# An antibody Fv against a Geomonas nucleotidyltransferase domain-containing protein

A glutamate near the start of a helix, just beyond a loop rich in arginine and proline, marked the site on this nucleotidyltransferase domain-containing protein from Geomonas. All structures and outcomes below were computed rather than measured, so the effects are plausible but untested.

Target: MKTARLSIVLDPEEKELAEQLAAEYSHRTGTEMTLSSFVRHLIRQAALNATGESELNRQRLVLPPIRQKRRPRPRPSEQLAIYREEIKAIALAHHVTNVRIFGSTARGEDTSKSDLDLLVSPIKGETGLMELVKIAARVKKLIKVPVDVVLDTEIPEEHRGRIDKEAIAI

Starting Fv: VH: QVQLVQSGAEVKKPGASVKVSCKAFGYTFTKYFIHWVRQAPGQGLEWVGWIYPKSGDTKYAQKFQGRVTMTRDTSISTAYMELSRLRSDDTAVYYCARSLGPEYYRALAVWGQGTMVTVSS VL: DIQMTQSPSSVSASVGDRVTIACRASQDIDDYLNWYQQRPGKAPQLLIYAADNLESGVPSRFSGSGSGTDFTLTINSLQPEDFATYYCQQDYSSHYTFGGGTKLEIK

Co-folded model of the target and the binder:
Amino acid sequence: MKTARLSIVLDPEEKELAEQLAAEYSHRTGTEMTLSSFVRHLIRQAALNATGESELNRQRLVLPPIRQKRRPRPRPSEQLAIYREEIKAIALAHHVTNVRIFGSTARGEDTSKSDLDLLVSPIKGETGLMELVKIAARVKKLIKVPVDVVLDTEIPEEHRGRIDKEAIAI
Amino acid sequence: QVQLVQSGAEVKKPGASVKVSCKAFGYTFTKYFIHWVRQAPGQGLEWVGWIYPKSGDTKYAQKFQGRVTMTRDTSISTAYMELSRLRSDDTAVYYCARSLGPEYYRALAVWGQGTMVTVSS
Amino acid sequence: DIQMTQSPSSVSASVGDRVTIACRASQDIDDYLNWYQQRPGKAPQLLIYAADNLESGVPSRFSGSGSGTDFTLTINSLQPEDFATYYCQQDYSSHYTFGGGTKLEIK
Repeated sequence: MKTARLSIVLDPEEKELAEQLAAEYSHRTGTEMTLSSFVRHLIRQAALNATGESELNRQRLVLPPIRQKRRPRPRPSEQLAIYREEIKAIALAHHVTNVRIFGSTARGEDTSKSDLDLLVSPIKGETGLMELVKIAARVKKLIKVPVDVVLDTEIPEEHRGRIDKEAIAI
Repeated sequence: QVQLVQSGAEVKKPGASVKVSCKAFGYTFTKYFIHWVRQAPGQGLEWVGWIYPKSGDTKYAQKFQGRVTMTRDTSISTAYMELSRLRSDDTAVYYCARSLGPEYYRALAVWGQGTMVTVSS
Repeated sequence: DIQMTQSPSSVSASVGDRVTIACRASQDIDDYLNWYQQRPGKAPQLLIYAADNLESGVPSRFSGSGSGTDFTLTINSLQPEDFATYYCQQDYSSHYTFGGGTKLEIK
């Protein structure tokens, strides 16, 4: 496929607006767009509108308001839905099995202040304390929610009945 | 253009089931939560639950646990909500709604047109 | 469950007025509060998310404020198209809840 390059000069305000529009479009559609990809998108949309030549083609770029975005803290249940397979893969790579959740996430009561509580089974001769720390750190980096990892062989006796009852496999 | 298009109105008898569809257009279906919200005639909004289309994971409001099942078909970008053992007080408009963005899974930015479900003898 | 209480349940106002609508949560929900507008016969539309962030395309006459338990939606210079019912909604907990709604009647 042949390509051509185009260089354009924008005033600073035009460039900033184009970048903001590309980011908003990417956010609304789940696509990742560079500025150049977004410009190509705009050109194609303009061509489509021009060839349509109807009152409906008056619909053009809706310029979203510029926003300073505040990011809410993620909830464990949502992050689990998104990253379930990755969480399992991280845990298995660190020599544990039988990956489950417990606590507020398992009860359906998690909030934006909740941790993700993982319950795992050790592999004899392979699972050390450092493996639990690594699982917690790597999962936290992935899902941006605090993570606690507990071995099913080390559940405090006063909590065992509750945890065994509520634990759910992932 | 991002939009959600729902299936048409349904009339059901008590005890029956209903399955409402919600087809997504203009965005990557698997990256956004789909929520279901209902509104009884003249009443407010009530959250039913959500599904994450990539994994199929669901969360239901406790009131509907055991009677609602949310599913999806990623090949046709369509979410479904099935409500069983219908009662007259399940008469409502049922909306599907998409989350604001991948990082904002909670605020409901895109709404379907709604599906009226009437439960009457 | 977190209960969301809106007040007033309805309000009448004239074009050009400033209108405020209150929403109270039964517990601290930080800023995890959204506002929706529903015009008669239409689906709801997101106005404000995370207490004070305007959704794309929402006129700047709308604003939100508050955190913790007490939240306010403000409409400056009310317009005829603002005739609608307004709902708050918390998304702090995994079980979402809406306020009962505030019906805004013009004149």

Antibody residues carry H: or L: for the heavy or light chain, numbered sequentially; target residues have no prefix. Initially the glutamate, E78, formed a salt bridge with H:R106, hydrogen-bonded to L:Y96, and lay against H:F33 and H:Y105. Each step modified the working design, the best one so far.

## 1. L:D31Y + L:S94N

With L:D31Y + L:S94N, the modelled interface improved. In CDR-L1, a salt bridge to R70 gave way to tyrosine packing against R70 and P72. In CDR-L3, asparagine still held D110 but hydrogen-bonded to S77 instead of the G108 backbone. The pose shifted, bringing H:E103 to Q79 and Y83. Both mutations were kept, their separate contributions unresolved.

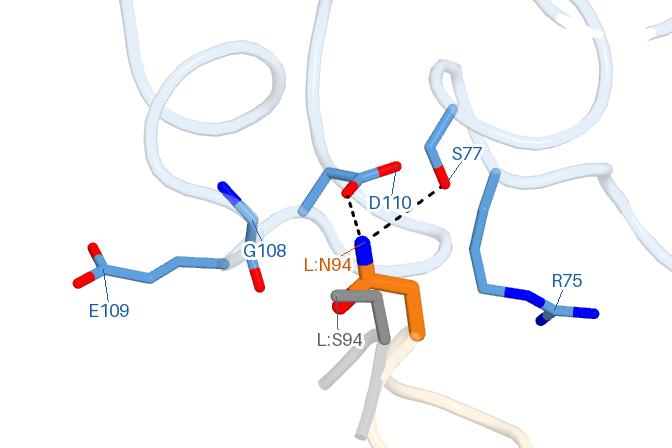
L:S94N, with the old side chain gray, the new one orange, and target residues including S77, G108 and D110 blue. In every panel, a dashed line is a polar contact in that particular model; only those that persist from model to model count as bonds in the text.

## 2. L:D91K

L:D91K was strongly disfavored by the calculation. This CDR-L3 aspartate had hydrogen-bonded to R75 through its backbone, and the variant could not be placed reliably. A positive charge so near an arginine may have been repelled.

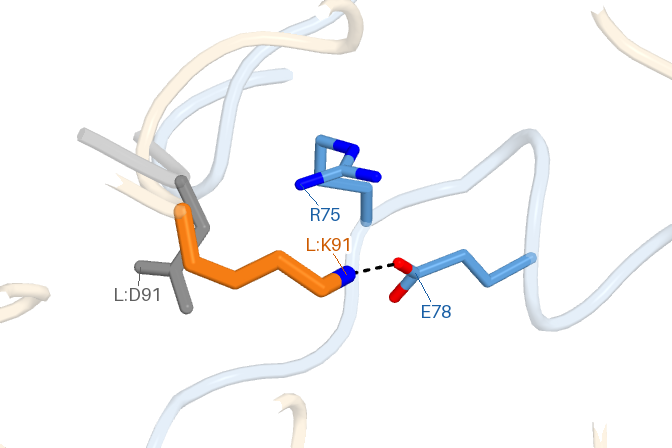
L:D91K beside target R75 and E78.

## 3. H:Y105N

Predicted binding was much weaker after H:Y105N. In the working design, this CDR-H3 tyrosine rested on R71 and P72 and hydrogen-bonded to the R70 backbone. Asparagine instead met R75 and E78 in a shifted pose, probably being too short to reach the same stretch of loop.

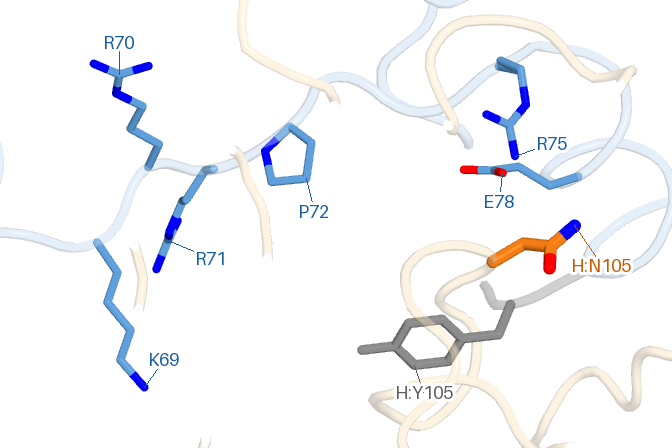
H:Y105N with target R70, R71, P72, R75 and E78.

## 4. H:F33N

H:F33N was computed to be highly unfavorable. The CDR-H1 phenylalanine had covered E78, A81 and I82, and no dependable pose emerged without it. A small polar amide was presumably a poor substitute against this largely nonpolar helix face.

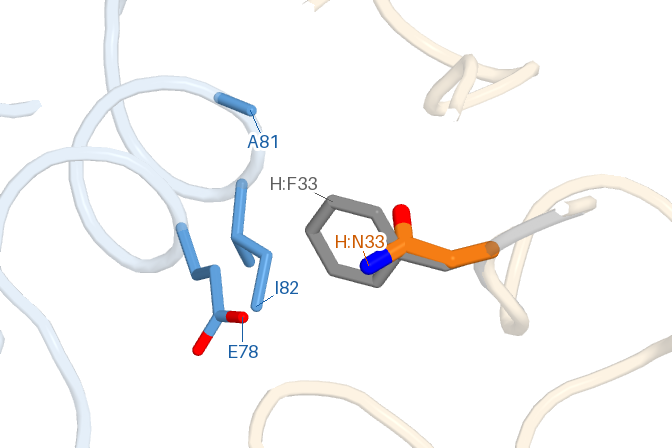
H:F33N, overlaid on the earlier pose, with target E78, A81 and I82.

## 5. H:Y104W + L:Y31E

The modelled interface deteriorated sharply with H:Y104W + L:Y31E. The CDR-H3 tryptophan retained packing against R71 and P74 and added K144, whereas the glutamate lost the tyrosine's hold on R70 and P72. The pose moved, and a salt bridge between L:D52 and R70 disappeared. Lost loop contacts offered a plausible explanation, but neither mutation was tested alone.

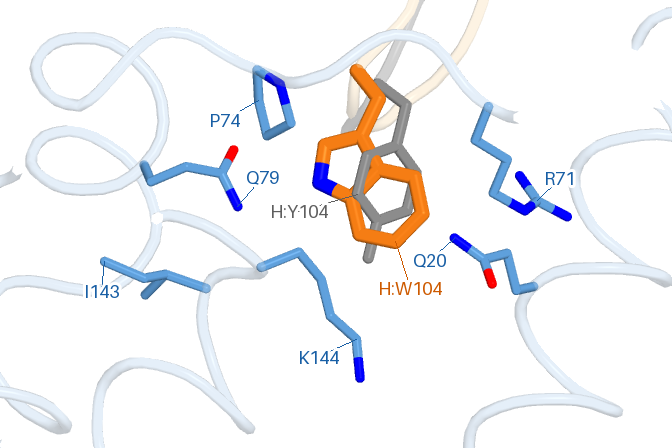
H:Y104W, with the old binder overlaid on the new pose, near target R71, P74 and K144.

## 6. H:G101S

The calculation favored H:G101S, which joined the working design. Neither residue at this CDR-H3 position touched the target consistently, so direct contacts did not explain the gain. Serine may have restrained the loop: elsewhere H:R106 gained a hydrogen bond to Q79, H:W50 reached E78 and L:N94 bonded to the G108 backbone, although H:Y104 left P74.

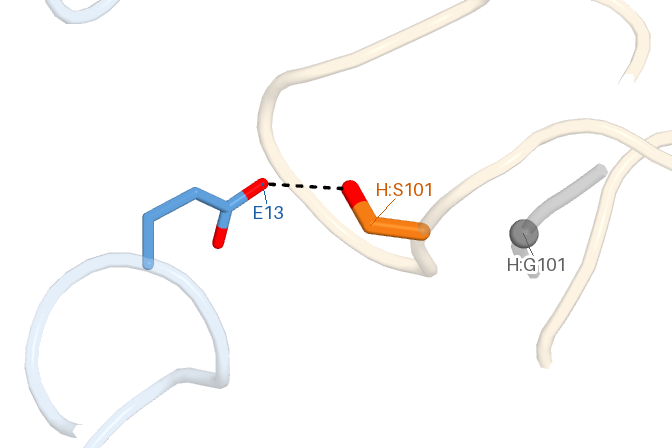
H:G101S with target E13.

## 7. H:R106F

H:R106F was expected to give a much weaker binder. Phenylalanine still lay against E78, but lacked the CDR-H3 arginine's salt bridge to it and hydrogen bond to Q79. Packing alone apparently could not compensate the carboxylate for losing its charged partner.

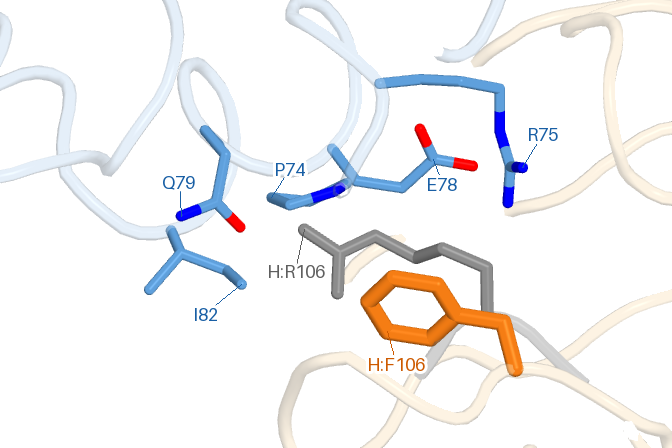
H:R106F near target R75, E78 and Q79.

## 8. H:Y105H + L:Y31N

The pair H:Y105H + L:Y31N made predicted binding far weaker. Both tyrosines had engaged R70 and P72; in the altered pose, histidine only grazed I82 and asparagine only brushed R70. The smaller side chains seemed unable to cover the loop, though the loss could not be assigned to either one.

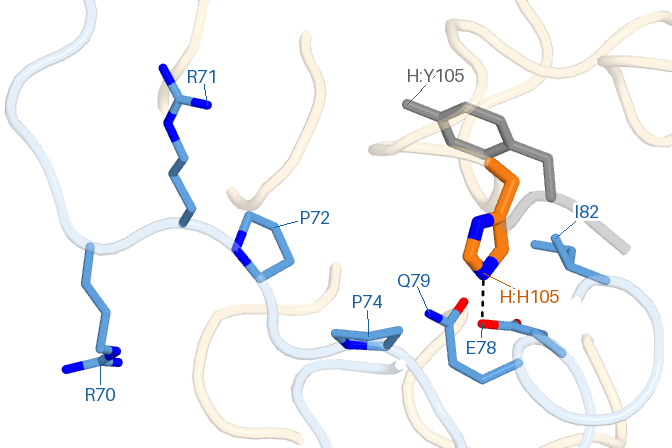
H:Y105H with target R70, P72 and I82.

## 9. H:Y52W + L:N53W

H:Y52W + L:N53W left predicted binding essentially unchanged. In CDR-H2, tryptophan covered A81 and I82 as tyrosine had. In CDR-L2, a glancing contact with K69 grew into packing along R67, Q68 and K69. L:D52 gained a salt bridge to R67, while H:S55 lost its hydrogen bond to the A81 backbone. Gains and losses may have cancelled, and neither mutation was kept.

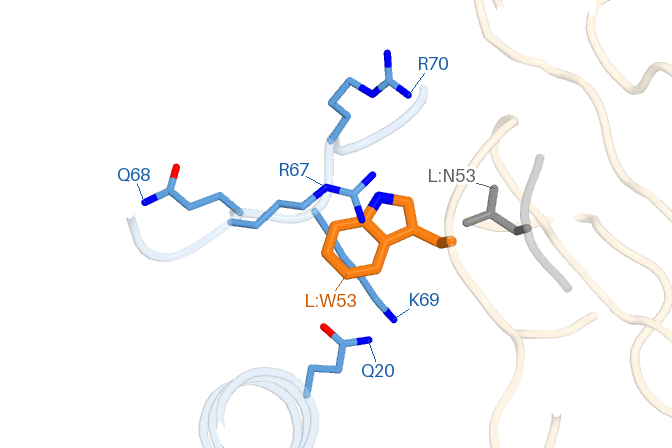
L:N53W alongside target R67, Q68 and K69.

## 10. L:N94S

The reversion L:N94S was computed to be favorable and was retained. Serine gave up asparagine's hydrogen bond to the G108 backbone, but added one to the D110 backbone and packed against R75. Its short hydroxyl side chain seemed to fit this loop better, suggesting that L:D31Y had driven the gain in step 1.

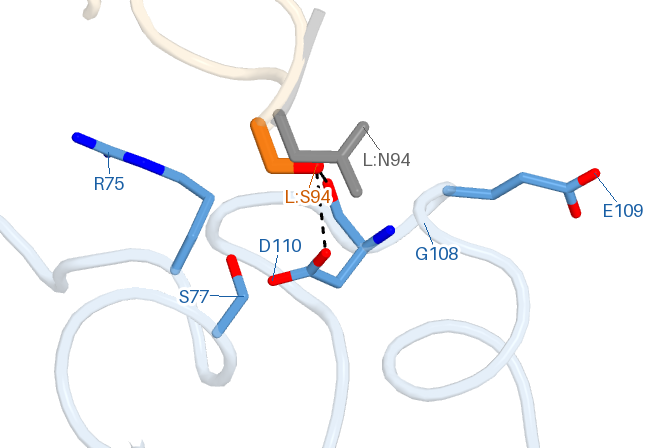
L:N94S among target R75, G108 and D110.

## 11. H:Y105T

After H:Y105T, the modelled interface deteriorated greatly. Threonine hydrogen-bonded to E78 instead of contacting R70 and P72. As the pose shifted, H:Y104 left R71 and H:R106 lost Q79. Like asparagine, this small polar residue apparently could not hold CDR-H3 in place against the loop.

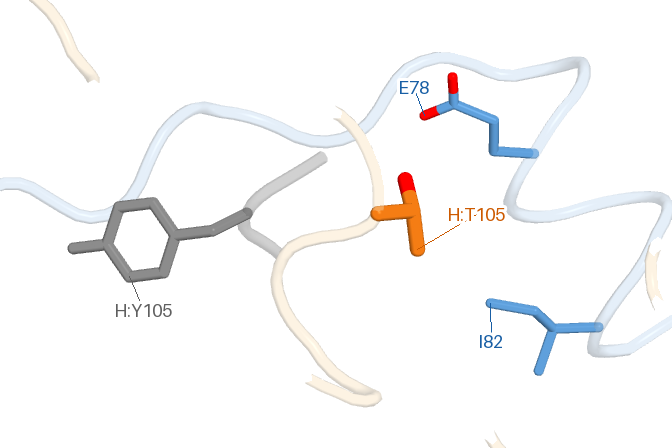
H:Y105T, with the old binder superposed on the new pose, near target E78 and I82.

## 12. H:Y105F

H:Y105F was disfavored by the calculation, though less severely than the earlier replacements there. Phenylalanine preserved the packing against P72 but lost the hydrogen bond to the R70 backbone, which L:Y31 now engaged instead. The comparison suggested that both the six-membered ring and its hydroxyl contributed.

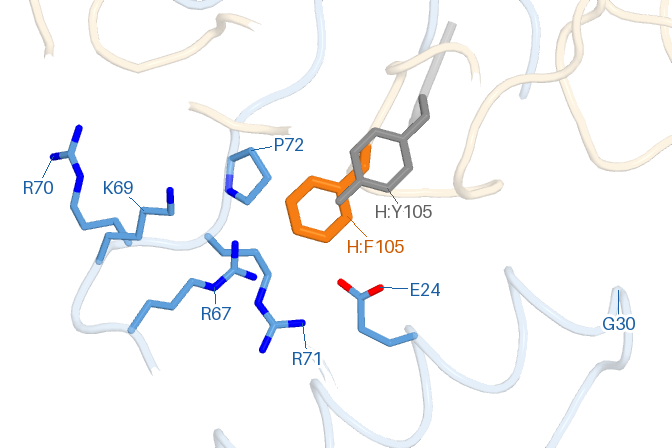
H:Y105F beside target R70, R71 and P72.

## 13. H:R106K

H:R106K was computed to be roughly neutral, so arginine stayed. Lysine kept the E78 salt bridge in a shifted pose, although it approached the like-charged R75, and H:E103 took over hydrogen bonding to Q79. Set against step 7, this pointed to positive charge as the main requirement.

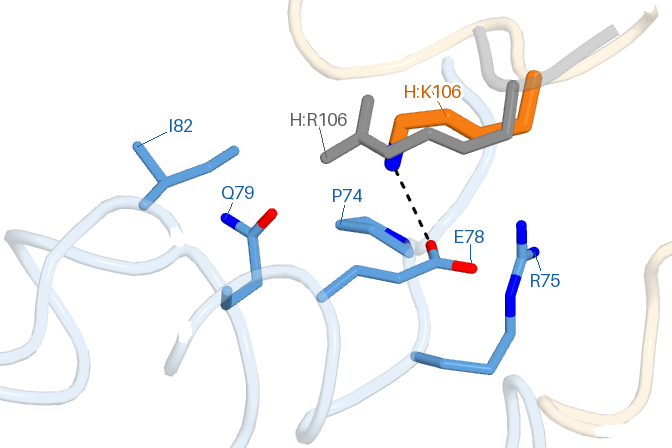
H:R106K with target R75, E78 and Q79.

## 14. H:F33I + H:D57G

With H:F33I + H:D57G, the Fv was expected to be a far weaker binder. Isoleucine did not maintain the ring's contacts with E78, A81 and I82, while glycine in CDR-H2 removed packing against A81 and a salt bridge to R84. Either loss on the helix could have been responsible.

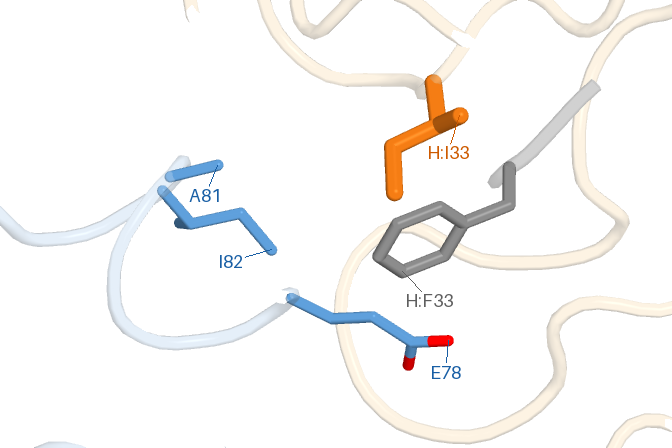
H:F33I with target E78, A81 and I82.

## The resulting design and its lessons

The best design was the one reached in step 10, carrying L:D31Y + H:G101S. Its predicted binding was much stronger than that of the starting Fv, and its interface was modelled with confidence.

Final Fv: VH: QVQLVQSGAEVKKPGASVKVSCKAFGYTFTKYFIHWVRQAPGQGLEWVGWIYPKSGDTKYAQKFQGRVTMTRDTSISTAYMELSRLRSDDTAVYYCARSLSPEYYRALAVWGQGTMVTVSS VL: DIQMTQSPSSVSASVGDRVTIACRASQDIDYYLNWYQQRPGKAPQLLIYAADNLESGVPSRFSGSGSGTDFTLTINSLQPEDFATYYCQQDYSSHYTFGGGTKLEIK

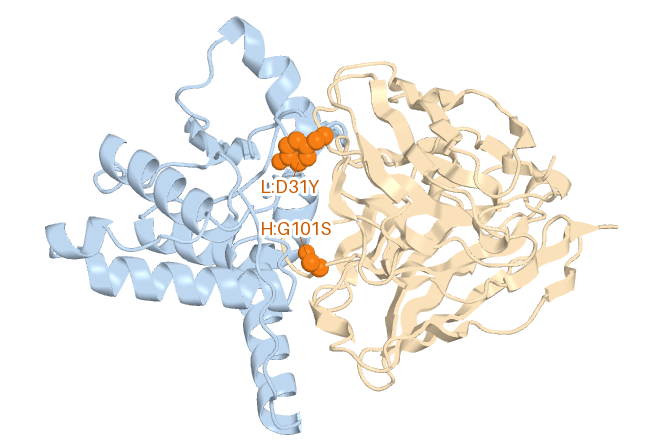
The final complex, with the target pale blue, the binder pale orange and the side chains changed by L:D31Y + H:G101S as orange spheres.

On the target's helix, the predictions favored an aromatic ring at H:33 over A81 and I82, and arginine or lysine at H:106 opposite E78. H:D57 paired with R84, though its own contribution was never isolated. On the basic loop, they favored tyrosines at H:105 and, less directly, L:31, covering R70 and P72. Serine was preferred at L:94 beside D110, and at H:101, where it probably acted through loop shape.

The calculations argued against smaller or nonaromatic side chains at H:33 and H:105, removing the hydroxyl of H:Y105, losing the charge at H:106, and placing lysine at L:91 near R75. Extra bulk at H:52 and L:53 together brought no predicted benefit.